Changes to a minibinder against a cupin domain protein

The target, a cupin type-2 domain-containing protein from the PVC group: MKNKFLLIGLFAATSLFSEETWVHPHDDMKQYSMHGNFQKGLATKSMGAKEFEVWRASIAVGSKTPLHVHETEEVFIVLKGKIHAVVGDQEFDCIAPATLICPANIPHQLINIGDEPTDQILVLGVDSKIHNMNGDEMKLPWRE

The starting binder, 63 residues long: VPGVIPPAEQLVQLARGVAGLGPAAAEKYREPRFRRFARRALRGVTDPEDRALVRRVFLPDDQ

The two are predicted to dock like this:
């Protein structure tokens, strides 16, 4: 009769390798600046995201985003500040705490109308291309 | 609110950009929600050449 002993020591070594790949501390993330717009890539394609990208962004007092287009829906979770949002032919104020849903391919722009920097989380498709109003794809360094 | 670009101006600017890239670039703007935006914003476009461009690029099947 063949005796099979399970080597218990073999099971103890396998769980340590996967968790470091999945956790991304924010303190290690680079902040990028573009004309009063500050951006961090919290979860991007280059970090291993497969379906969604997540960014953190801030708009300085007196500043605004350029008018632009996203190929996927974009969700803004506004945690701080007051934003005047232009979404196509509609305009409205987005006062924290609030959620704004920008449809795919509709031009939009965010304008800080408050007296403090804004703070928002952005969610979009991982493969979403972003275009300026000349139709050219915008190169965004926090995605790379 | 300072810095707001009127919808008519948005539409003409985007149409010029997309036209410069060729017909494949226009495909993503066939979606019904964009076309509804384009029809509304077209009401504010007064230059006949701009209106023709917008219709050609975004609304080619409209009457």
């Amino acid at each position: 009769m063949k005796n099979k002993f399970l080597l218990i020591g073999l099971f103890a070594a396998t769980s340590l390798f996967s968790e470091e790949t999945w956790v991304h501390p924010h303190d290690d993330m680079k902040q990028y600046s573009m004309h009063g717009n500050f951006q961090k890539g919290l979860a991007t394609k280059s970090m291993g995201a497969k379906e969604f990208e997540v960014w953190r962004a801030s708009i300085a007092v007196g500043s605004k985003t350029p008018l632009h287009v996203h190929e996927t829906e974009e969700v803004f979770i506004v945690l701080k500040g007051k934003i005047h949002a232009v979404v196509g032919d509609q305009e409205f104020d987005c006062i924290a705490p609030a959620t704004l849903i920008c449809p795919a391919n509709i031009p939009h722009q965010l304008i800080n109308i408050g007296d403090e920097p804004t703070d928002q989380i952005l969610v979009l498709g991982v493969d979403s291309k972003i275009h300026n109003m000349n139709g050219d794809e915008m190169k965004l360094p926090w995605r790379e | 609110v300072p810095g707001v670009i009127p919808p008519a101006e948005q539409l003409v600017q985007l149409a010029r950009g997309v036209a410069g890239l060729g017909p494949a670039a226009a495909e993503k703007y066939r979606e019904p929600r964009f076309r509804r935006f384009a029809r509304r914003a077209l009401r504010g476009v007064t230059d006949p050449e701009d209106r023709a461009l917008v219709r050609r690029v975004f609304l080619p099947d409209d009457q």

The site combined target strand residues, including H84, V86 and I111, with loops around L67, G88–D89, P103–P107 and H131–D136. The binder met it with its N-terminal loop and three helices. Every structure and effect here was computed, and none was measured. Each variant was compared with the parent, the best design up to that point, and replaced it only if it did better.

The first change was I5T, in the N-terminal loop, where isoleucine lay against the target's L67. The sequence containing it was predicted to bind about as tightly as the parent. Threonine kept the contact, so a smaller branched side chain apparently sufficed.

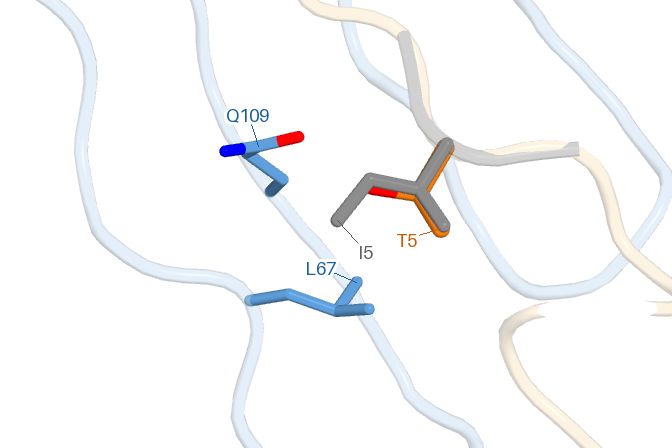
I5T beside target L67 and Q109, with the old side chain gray, the new one orange and target residues blue, as in all the close-ups. Here and below, any dashes link polar atoms that lie close in one sampled model; some don't hold up in repeat predictions, and the text doesn't count them.

F34M replaced a helix 3 ring that rested on the target's I106. For this variant, the modelled interface was far worse. No reliable pose emerged, so the contacts offer no explanation, though a flexible methionine may fit this spot poorly.

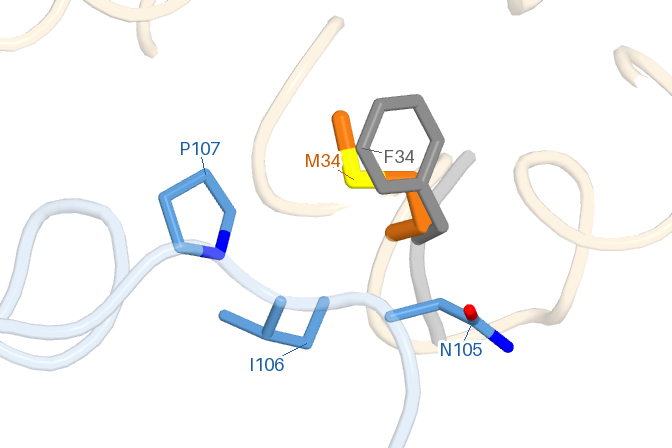
F34M with target N105, I106 and P107.

L21H changed a helix 1 leucine that touched the target's G135. With it introduced, predicted binding improved, and this became the parent. Histidine kept that contact and hydrogen-bonded to the target's D136. A side chain able to form hydrogen bonds probably suits this polar loop better than a hydrocarbon.

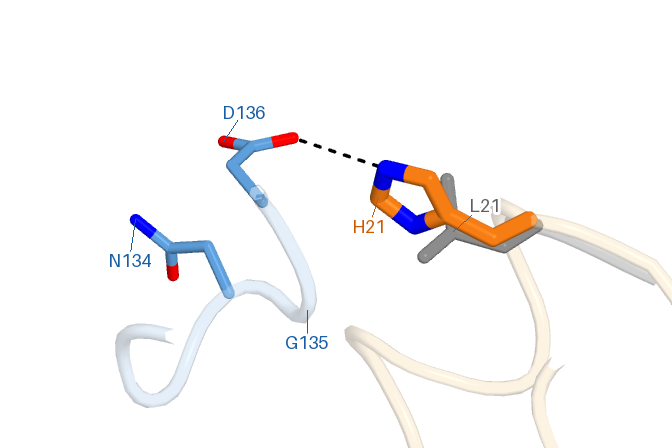
L21H with target N134, G135 and D136.

H21L undid that change, alongside K28R in helix 2, where lysine made a salt bridge to the target's E71 and hydrogen bonds to N105 and H131. Given the pair, binding was expected to diminish. The bond to D136 disappeared, and arginine, though still touching the lysine's partners, lost the salt bridge and the H131 bond. The reversion alone could account for the decline.

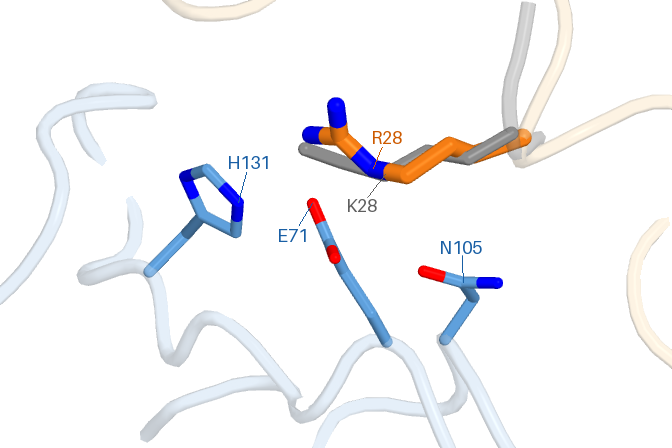
K28R with target E71, N105 and H131.

Q10D and L14A shortened two helix 1 residues. Q10 had touched the target's L67 and hydrogen-bonded to the G88 backbone, while L14 leaned on M133. This sequence was predicted to bind far more loosely, with no dependable pose. Aspartate may have been too short or too acidic near the target's D89, and alanine would cover little of M133, but the effects could not be separated.

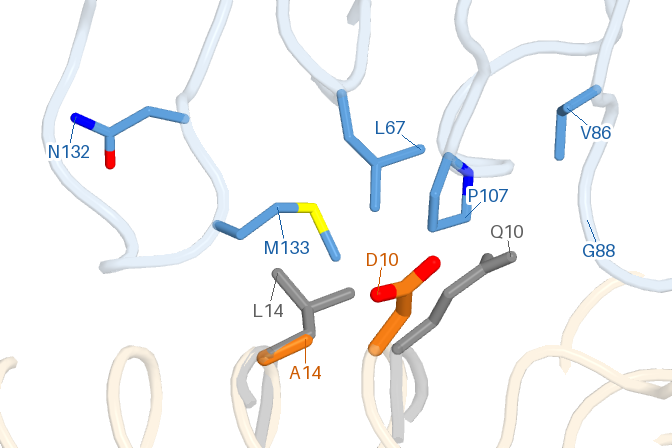
Q10D and L14A, laid onto the parent's pose, with target L67, G88, P107 and M133.

L14M and H21N altered the helix 1 contacts with the target's M133 and G135–D136, respectively. The computed interface was worse. Methionine kept M133 and reached P107, while asparagine only grazed N134 and G135. This variant alone could not show which change was responsible.

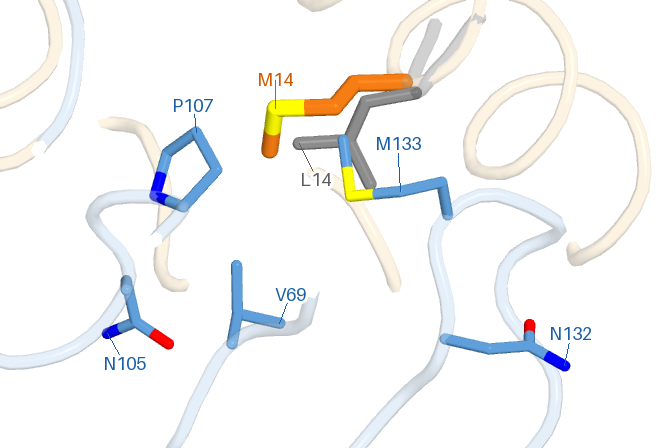
L14M with target V69, P107 and M133.

P2L replaced a loop proline that brushed the target's I111, and F34D replaced the ring on I106. With both introduced, predicted binding weakened greatly, and no convincing pose remained. A carboxylate against isoleucine is a plausible cause, although losing the proline's rigidity could also have mattered.

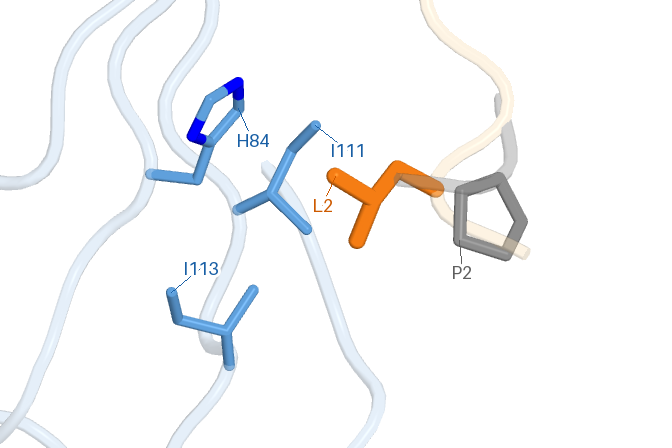
P2L with target H84, I111 and I113.

Next came Q10R, E31Y and F37M. Q10 bridged the target's L67 and G88, E31 skimmed A104 and N105 from a binder loop, and F37 in helix 3 covered G88, D89, I106 and P107. Expected binding was diminished. Arginine kept the G88 bond and tyrosine bonded to the A104 backbone, but methionine missed P107, and the binder's I5 left L67. Losing the broad ring at 37 may have outweighed the gains.

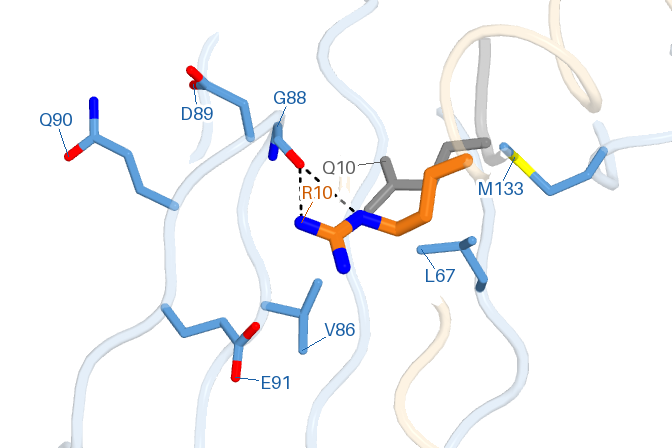
Q10R with target L67, V86, G88, D89 and E91.

K28Q and R33E removed two positive charges: the lysine paired with the target's E71, and a helix 3 arginine lying on P103 and I106. The sequence was predicted to bind more tightly and became the parent. Glutamine gave up E71 and H131 but added a hydrogen bond to N105, while glutamate retained only P103. The binder's L14 and Y29 now both reached the target's V69. That extra packing may have helped, though neither change could be credited alone.

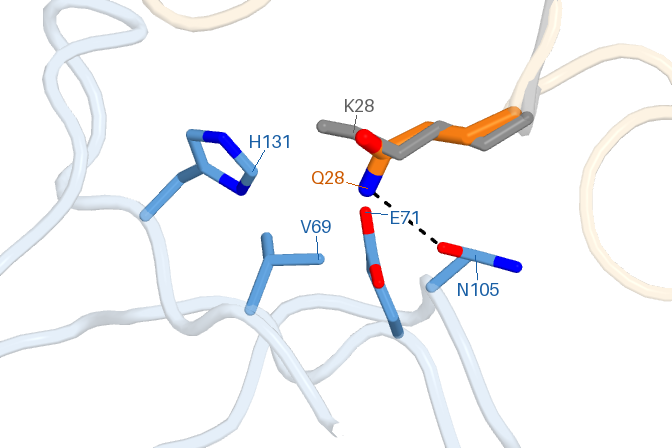
K28Q with target V69, E71, N105 and H131.

G3P, Q10R and Q13M were combined next. G3 lay at the fringe of the target's K64 and Q109, Q10 held L67 and G88, and Q13 in helix 1 touched M133. The modelled interface was much worse. Arginine and methionine preserved the old contacts, but proline found no stable partner. Although the binder's P2 gained target I111, V1 lost it and I5 lost L67, suggesting that proline had reshaped the N-terminal loop.

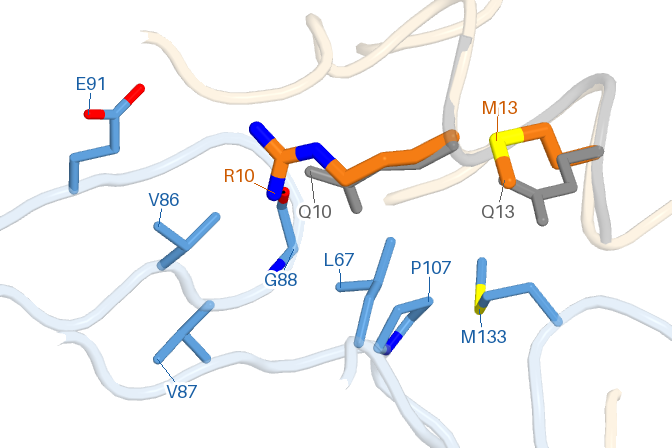
Q10R and Q13M with target L67, G88, P107 and M133.

Y29W, E31H and R40N changed a helix 2 tyrosine on the target's V69 and N105, a glutamate just reaching N105, and a helix 3 arginine salt-bridged to D89. With these introduced, predicted binding weakened. Tryptophan traded N105 for H131, histidine settled against N105, and asparagine made only a neutral hydrogen bond to D89. Despite gains elsewhere, the binder's Q10 lost its G88 bond, and I5 and L14 lost packing. The larger ring or the missing charge pair may have shifted the fit.

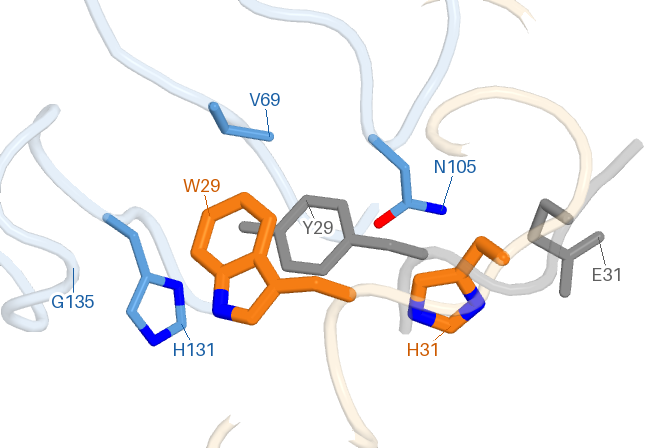
Y29W and E31H with target V69, N105, H131 and G135.

I5T returned with F34T and F37Y, changing the isoleucine on the target's L67 and the two rings around I106. Given these three, binding was expected to improve, and the variant became the parent. T5 scarcely reached L67, but T34 kept I106 and hydrogen-bonded to the N105 backbone, and Y37 preserved the phenylalanine's contacts. The binder's Q10 and L14 gained target P107, although L14 left V69. Since I5T alone had been neutral, the helix 3 pair probably supplied the benefit.

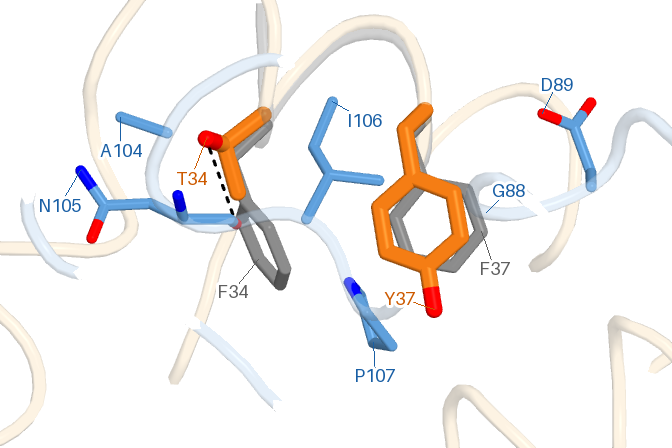
F37Y and F34T with target G88, D89 and N105 through P107.

L14M was then tried alone, where leucine now touched the target's P107 and M133. This sequence was predicted to bind more loosely. Methionine had the same partners, so the contacts do not explain it; branched leucine may simply fill the space better.

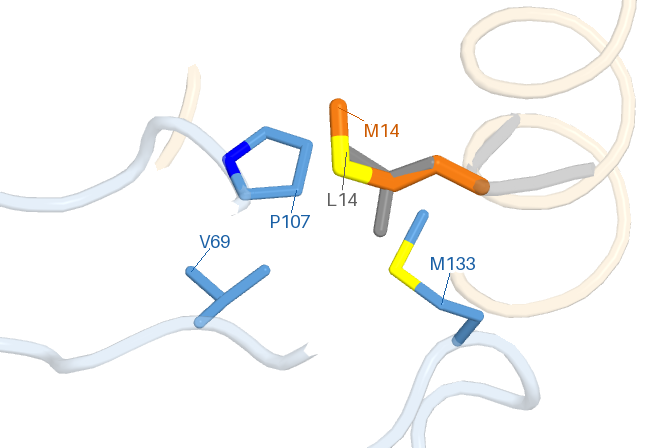
L14M with target V69, P107 and M133.

H21N was also tried alone, replacing a histidine now hydrogen-bonded to the target's D136 and the N134 and G135 backbone. The computed interface was about as good as the parent's. Asparagine kept only the G135 bond, and the binder's Y29 lost V69 while T34 lost its N105 bond. A polar residue at 21 thus seemed enough, pointing to L14M as the likelier liability in their earlier pairing.

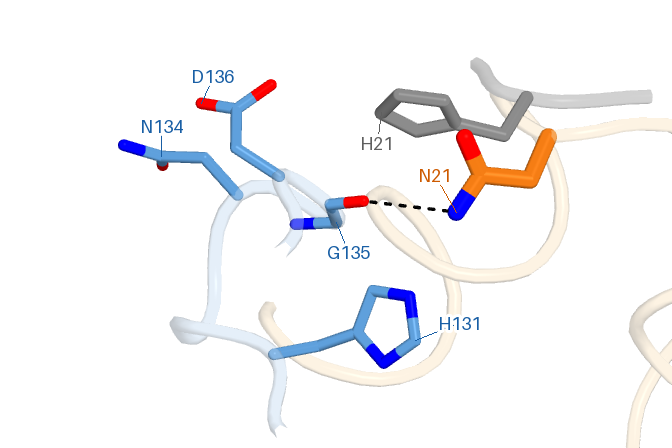
H21N with target H131, N134, G135 and D136.

Q13V, Q28L and E33D changed residues touching, respectively, the target's M133, N105, and P103 with I106. With all three introduced, predicted binding fell sharply. Valine and aspartate hardly reached their partners, and leucine retained only the backbone bond to N105. Shorter reach and a lost amide probably added up.

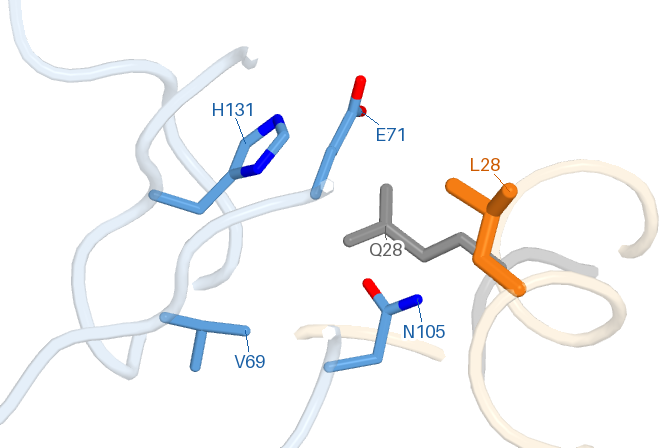
Q28L with target V69, E71, N105 and H131.

V4L enlarged a loop valine resting on the target's V86, and G17R replaced a helix 1 glycine lying close to M133 through G135. Expected binding was greatly diminished, and no pose could be trusted. Crowding is a reasonable guess, particularly from arginine, but neither change was tested alone.

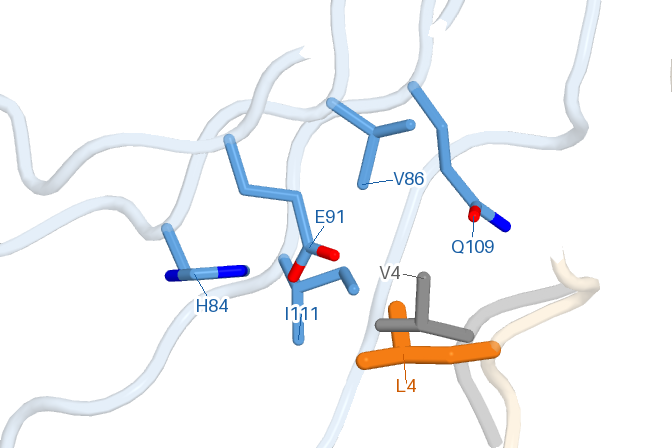
V4L, laid onto the parent's pose, with target H84, V86 and I111.

Q10I replaced the glutamine on the target's L67, G88 and P107, while E33R and T34F restored the starting residues beside I106. The sequence was predicted to bind with much the same tightness. Isoleucine kept L67 and P107, arginine kept P103 and I106, phenylalanine lay against N105, and the binder's L14 regained V69. The backbone bonds to G88 and N105 were gone, so packing may have compensated.

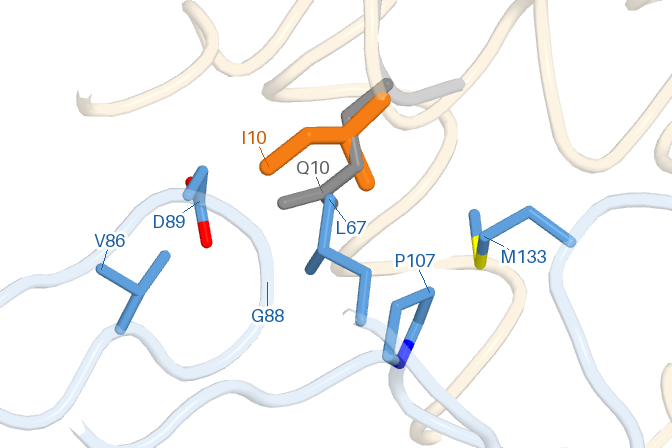
Q10I with target L67, G88 and P107.

The best design carried I5T, L21H, K28Q, R33E, F34T and F37Y, and was predicted to bind far better than the start, with a confidently modelled interface.

Its sequence was: VPGVTPPAEQLVQLARGVAGHGPAAAEQYREPETRRYARRALRGVTDPEDRALVRRVFLPDDQ

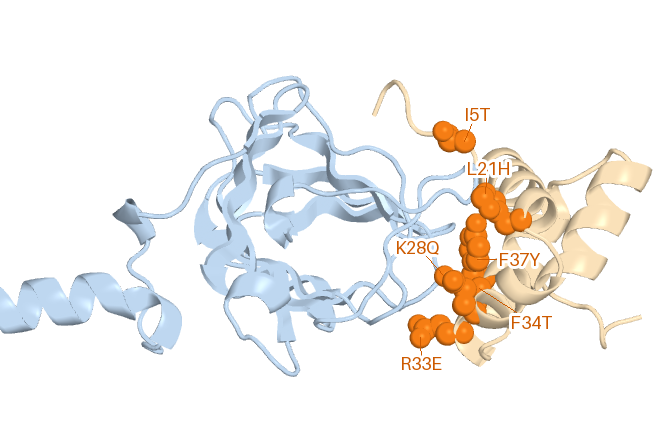
The final complex, with the target pale blue, the binder pale orange and side chains that differ from the start as orange spheres.

For this target, the predictions favored an aromatic ring at binder position 37 across the target's G88, D89, I106 and P107, with threonine or phenylalanine at 34. They favored leucine at 14 against P107 and M133, and histidine or asparagine at 21 against the N134–D136 loop. The best design also used glutamine at 28 for N105, tyrosine at 29 for V69, arginine at 40 for D89, and valines at 1 and 4 on the hydrophobic strand residues. Position 10 accepted glutamine or isoleucine, and 33 a long side chain of either charge, though this evidence came from combined changes.

The clearest things to avoid were methionine at 14 or 34 and leucine at 21. More tentatively, the predictions argued against aspartate at 10, 33 or 34, arginine at 10, shortening 13 or 14, leucine at 28, bulk at 17, and disturbing positions 2 through 4 of the N-terminal loop.